The target is an AraC family transcriptional regulator from Pseudomonadota.

Target sequence: MENQLVELRHLAPNARNRLTETGIPRVAMVKGAIPEHELAAVYDPMINLVLTGSKAMTIGERTMRYDPASYFVMSLGLPAVGEVCPNSVGNPYLAVSLTIDPQMVGMMLADLGHVAPPPCSSGFSVASVTPELLDAWLRMLRLIDNPTDIAALAPSYEREILYRVLQGPHGSNAA

Starting minibinder sequence: MRYFALLAILYRFFERGGDSARILRAALRIIEPWSEEQQRRLTRRINEALGRDITLEEFLEALRTGKPV

Every structure and effect described here comes from a computed prediction of the interface, not from a measurement.

Step 1 changes Ile30 to Leu in the binder's second helix, and predicted binding stays about the same. Isoleucine rests against the target's Val115, while leucine also reaches Leu109, Gly113 and His114. Either hydrophobic shape seems to fit here, and touching more residues brings no clear benefit. The starting design remains the running best.

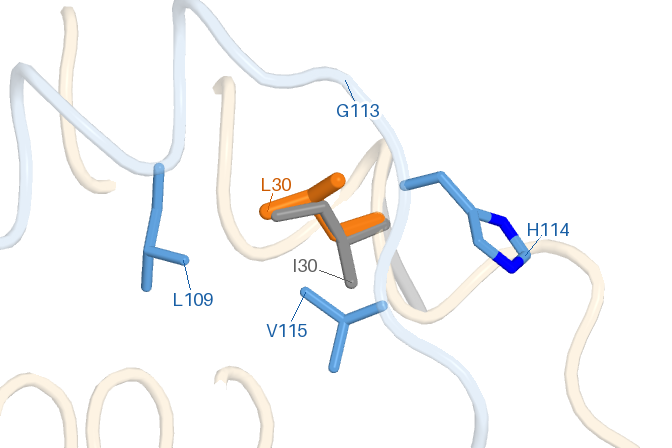
Ile30 to Leu beside target Leu109, Gly113, His114 and Val115, with the old side chain gray, the new one orange and target residues blue. Each close-up shows one of several predicted models, with close polar atoms joined by dashes; the discussion ignores those that don't recur across predictions.

Step 2 combines Phe4 to Met, Arg12 to Asn and Arg41 to Glu, with no appreciable effect on predicted binding. In the first helix, Met4 keeps the ring's contacts and adds the target's Val73 and His170. Asn12 stays against target Pro102 but gives up a salt bridge to Asp44, and position 41, in the third helix, hardly meets the target in either form. Gains and losses may cancel, or each may be small. None of these changes is kept.

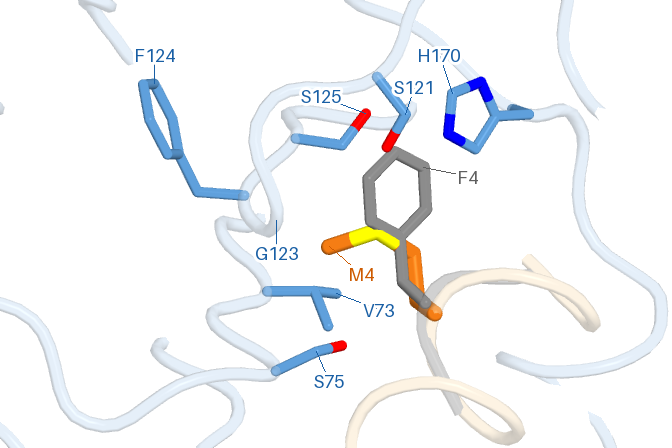
Phe4 to Met, with target Val73, Ser75, Phe124 and His170 among the residues drawn.

Step 3, Arg2 to Met with Tyr3 to Trp and Tyr11 to Phe, is predicted to weaken binding and is discarded. Met2 keeps arginine's hydrophobic contacts but loses its hydrogen bonds to the target's Gln167 and His114 backbone. Trp3 exchanges target Ser121 for His170, and Phe11 no longer reaches target Pro45. Because the changes arrive together, the loss cannot be assigned to any one of them.

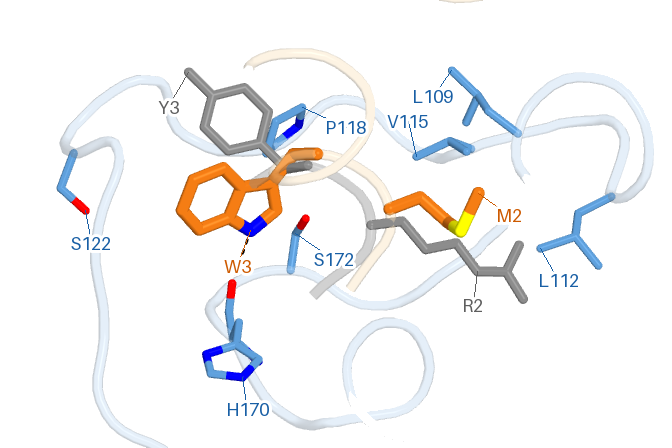
Arg2 to Met and Tyr3 to Trp near target Leu109, Leu112, Val115, Pro118 and His170.

In step 4, Gln38 to Arg in the third helix gives what is expected to be a weaker binder. Both side chains lie against the target's Pro117, so the local contact does not explain the result. Elsewhere, binder Arg2 loses its hydrogen bond to target Gln167, and binder Trp34 loses its packing against target Val115, which suggests an indirect disturbance. Gln38 stays.

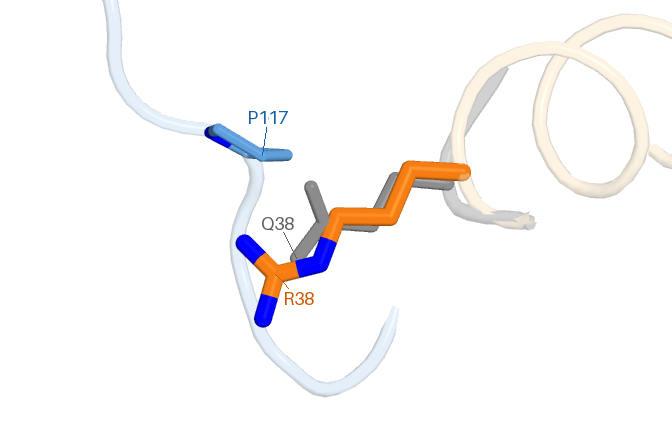
Gln38 to Arg beside the target's Pro117.

Step 5 changes Ala49 to Leu and is predicted to destabilize the complex severely. Alanine's methyl group, on the third helix, sits against the target's Leu76. With leucine, the binder can no longer be placed reliably, so there are no new contacts to interpret. A lack of room is a plausible cause, and alanine is retained.

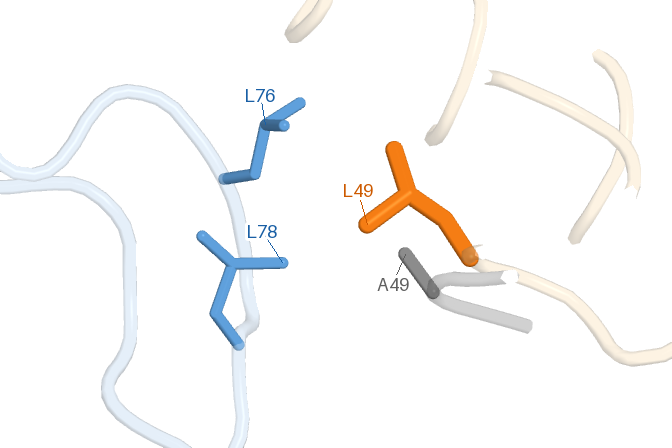
Ala49 to Leu near target Leu76 and Leu78.

Step 6, Arg22 to Glu in the second helix, is predicted to weaken binding. Arginine lies along the target's Met107 and forms a salt bridge with Asp111, whereas glutamate only grazes Met107. Reversing the charge removes an attraction and probably introduces repulsion from the aspartate. The running best keeps Arg22.

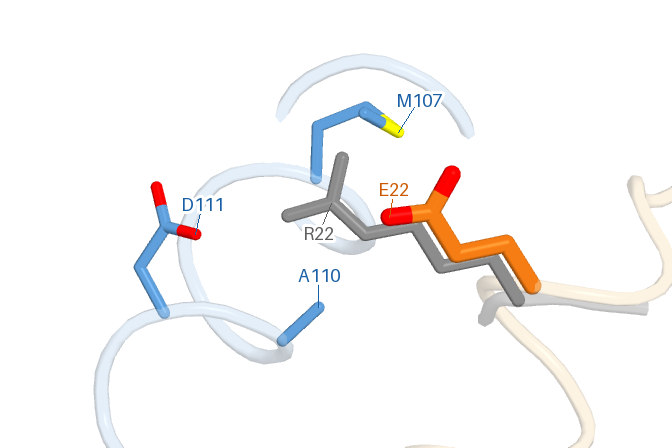
Arg22 to Glu with target Met107, Ala110 and Asp111.

Step 7 changes Arg45 to Tyr, and the complex is predicted to be about as stable as before. From the third helix, both residues touch the target's Ser121 and hydrogen bond to its backbone. Arginine's additional hydrogen bond to that serine disappears at no evident cost, perhaps because water can satisfy such a polar group instead. The change is not adopted.

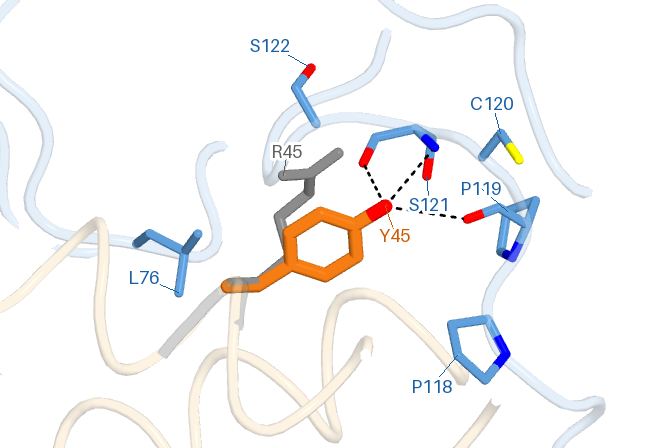
Arg45 to Tyr beside target Leu76 and the stretch from Pro118 to Ser122.

With Ala49 to Glu, step 8 is expected to yield a much weaker binder. Alanine's contact with target Leu76 gives way to a complex with no dependable arrangement. A hydrophobic and a charged replacement have now fared alike, so size is the likelier problem, although the predictions do not show a clash directly. The starting design is still the running best.

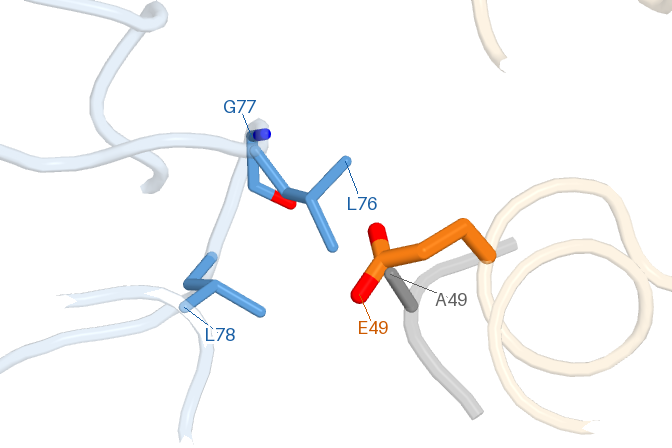
Ala49 to Glu near target Leu76, Gly77 and Leu78.

Step 9 changes Met1 to Ser at the binder's amino terminus and is predicted to strengthen binding. Methionine lies across the target's Tyr71, Val73, Ser125, Ala127 and Val165. Serine instead touches target His170 and makes backbone-to-backbone hydrogen bonds with Val165 and Gly168. Binder Arg2 adds a similar bond to target Leu166, while binder Phe4 shifts its packing from target Ser75, Gly123 and Phe124 to Val73 and Ile100. The smaller side chain apparently lets the terminus settle against the target's main chain. This design becomes the running best.

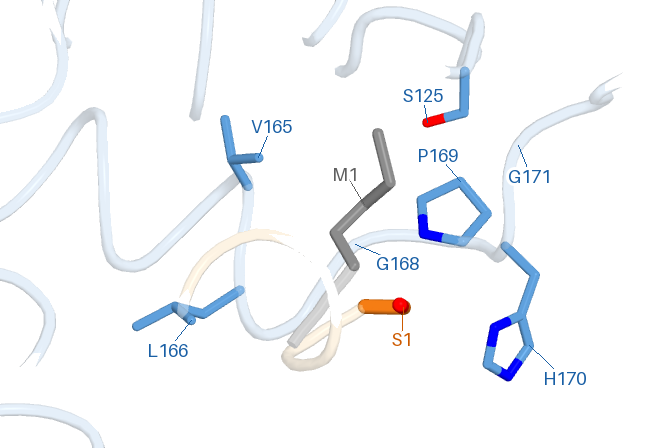
Met1 to Ser with target Ser125, Val165, Leu166, Gly168 and His170.

Step 10 brings together Phe4 to Leu, Arg22 to Ala and Ile30 to Ala, and is predicted to destabilize the complex. Leu4 keeps the target's Val73 but trades Ile100, Val165 and Leu166 for loop contacts. Ala22 loses the salt bridge to target Asp111, and Ala30 retains target Val115 but not Leu109. The missing salt bridge echoes step 6, though thinner hydrophobic packing could matter as much. All three changes are dropped.

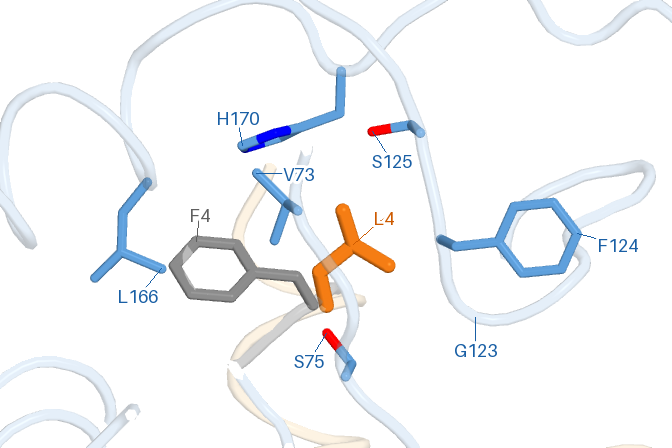
Phe4 to Leu among target Val73, Ser75, Gly123, Leu166 and His170.

Step 11, Ala8 to Val in the first helix, is predicted to stabilize the complex. Alanine only brushes the target's Ser75, Ile100 and Pro102. Valine sits against all three and reaches Pro45 and Val105 too, so its extra methyl groups probably fill a mostly hydrophobic hollow. The gain comes even though binder Arg2 and Phe4 lose hydrogen bonds to target Gln167 and Ser75, respectively. Val8 joins Ser1 in the running best.

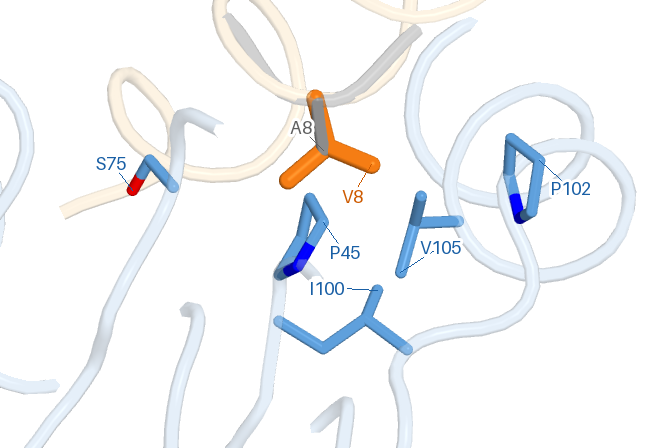
Ala8 to Val with target Pro45, Ser75, Ile100, Pro102 and Val105.

Step 12 changes Arg2 to Ala and leaves predicted binding essentially unchanged. Alanine gives up the target's Leu109, Leu112 and the hydrogen bond to His114, but still touches Val115 and Leu166 and gains a backbone hydrogen bond with Gly171. A side chain with many contacts can thus be dispensable, possibly because the main chain compensates. The running best retains Arg2.

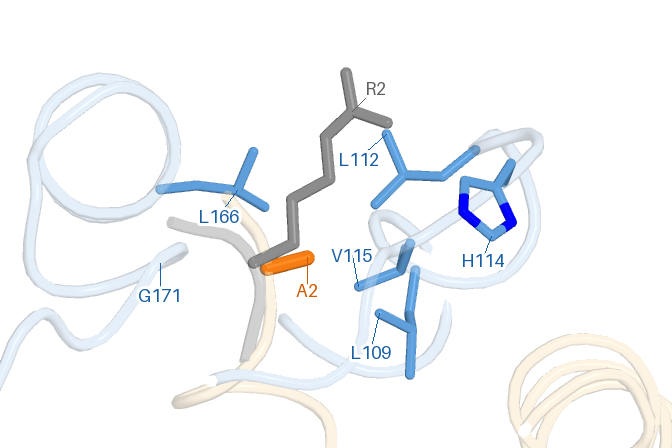
Arg2 to Ala near target Leu109, Leu112, His114, Val115, Leu166 and Gly171.

In step 13, Tyr3 to Thr, Phe4 to His and Arg29 to Leu together are predicted to weaken binding greatly. Thr3 scarcely reaches the target's Pro118 and Ser121, where tyrosine rested. His4 hydrogen bonds to target Ser75 and Ser125 but leaves Ile100, Val165, Leu166 and His170. Leu29, in the second helix, picks up target His114. The new bonds may be poor compensation for lost nonpolar packing, but no single change is isolated, and the set is discarded.

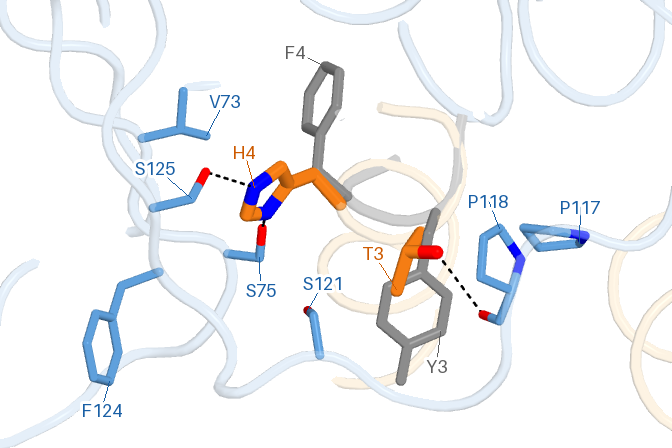
Phe4 to His and Tyr3 to Thr with target Val73, Ser75, Pro118, Ser121 and Ser125.

Step 14 changes Tyr11 to Val, and a weaker binder is expected. The tyrosine ring spans the target's Pro45, Leu76 and Gly77, while valine makes only a glancing contact with Leu76. Neighboring binder Arg12 also loses its salt bridge to target Asp44. Valine seems too short to cover these loop residues from the first helix, and Tyr11 stays.

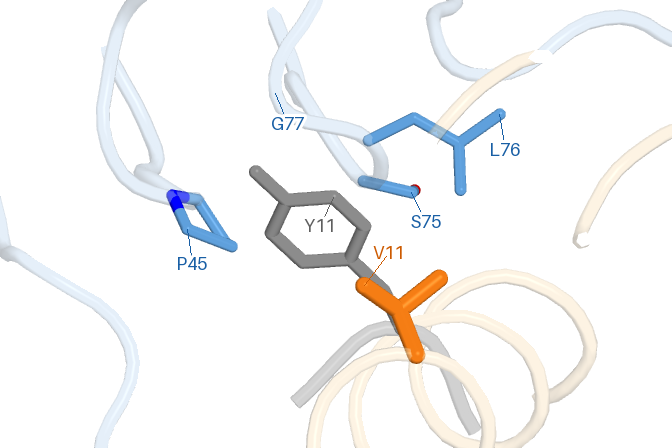
Tyr11 to Val beside target Pro45, Ser75, Leu76 and Gly77.

Step 15, Ile9 to Pro, is predicted to destabilize the complex and is not kept. Both residues touch the target's Val105 and Gly106, so these contacts do not account for the difference. Proline lacks the backbone NH needed for helical hydrogen bonding, and may strain the binder's first helix.

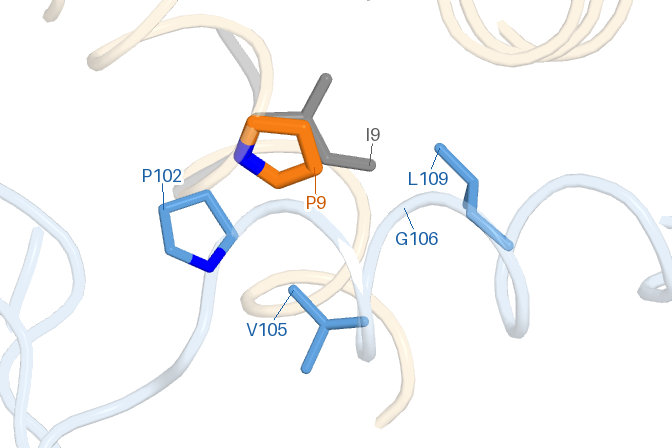
Ile9 to Pro near target Pro102, Val105, Gly106 and Leu109.

Step 16 tries Arg22 to Glu on the design that now carries Ser1 and Val8, and binding is again predicted to weaken. Glutamate touches the target's Met107 but loses Ala110 and the salt bridge to Asp111. The same result in two backgrounds supports a preference for positive charge here, and arginine remains.

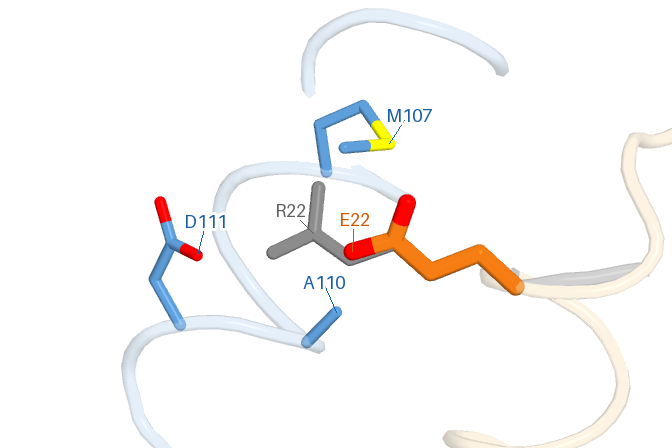
Arg22 to Glu beside the target's Met107, Ala110 and Asp111.

Step 17 combines Phe4 to Met, Arg12 to His and Arg45 to Gln, and the result is expected to be a stronger binder. Met4 keeps only the target's Val73 and Val165. His12 holds target Pro102 but loses Pro45 and the Asp44 salt bridge, and Gln45 loses the hydrogen bond to target Ser121. Elsewhere, binder Arg2 regains its bond to target Gln167, and binder Ala5 meets target Leu166. The changed residues mostly shed contacts, so these do not readily explain the gain, and the credit belongs to the set. All three changes enter the running best.

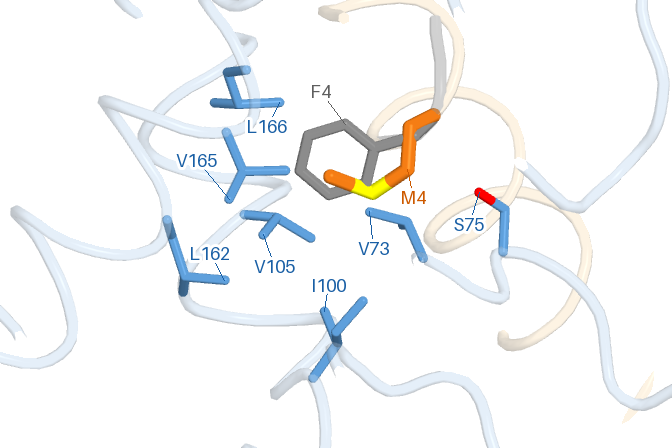
Phe4 to Met among target Val73, Ile100, Val165 and Leu166.

Step 18 changes Tyr11 to Trp, with little difference in predicted binding. Tryptophan keeps the target's Leu76 and Gly77 and adds Pro45, while binder Arg16 gains a salt bridge to target Asp44. Taken with the valine result, this suggests that a large ring suits the position, but that enlarging it further adds little. Tyrosine is retained.

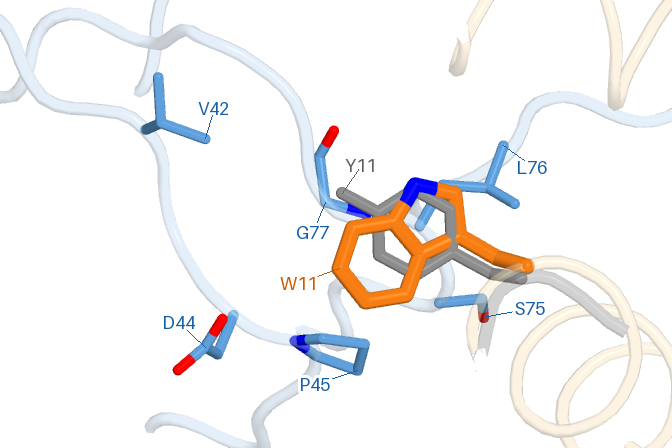
Tyr11 to Trp near target Asp44, Pro45, Leu76 and Gly77.

The overall best is the design from step 17, carrying Met1 to Ser, Phe4 to Met, Ala8 to Val, Arg12 to His and Arg45 to Gln. It is expected to be a much stronger binder than the starting design, and its interface is predicted with confidence.

Final sequence: SRYMALLVILYHFFERGGDSARILRAALRIIEPWSEEQQRRLTRQINEALGRDITLEEFLEALRTGKPV

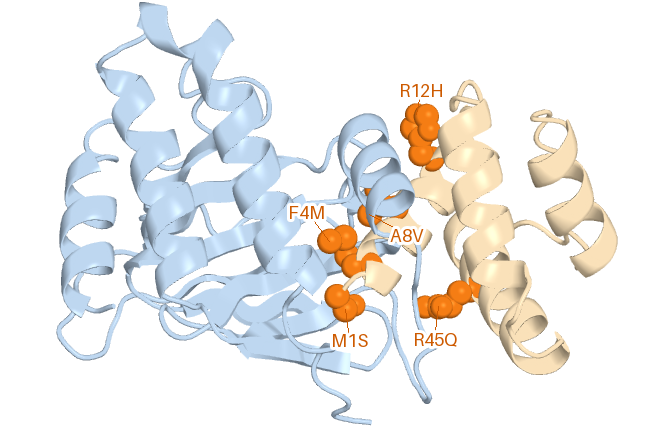
The whole final complex, with the target pale blue, the binder pale orange and the side chains that differ from the start as orange spheres.

Against this target, the predictions favor an interface carried largely by hydrophobic side chains on the binder's first helix. The clearest single gains are a serine at position 1, whose backbone pairs with the target's at Val165, and a valine at position 8, against target Ile100, Pro102 and Val105. Position 4 accommodates methionine or phenylalanine against target Val73 and Val165, position 9 prefers isoleucine to proline, and position 11 suits tyrosine or tryptophan over target Leu76 and Gly77. On the second helix, the predictions favor arginine at position 22, facing target Asp111, and accept isoleucine or leucine at 30. On the third, they favor a small alanine at 49, beside target Leu76. The binder's arginines at 2, 12 and 45 appear replaceable, although Met4, His12 and Gln45 are supported as an improvement only together.

Among single changes, the predictions most strongly disfavor a larger residue at binder position 49. They also count against a negative charge at 22, a short side chain at 11, proline at 9 and arginine at 38. With less certainty about the cause, they disfavor combinations that strip nonpolar packing from positions 3, 4 or 30.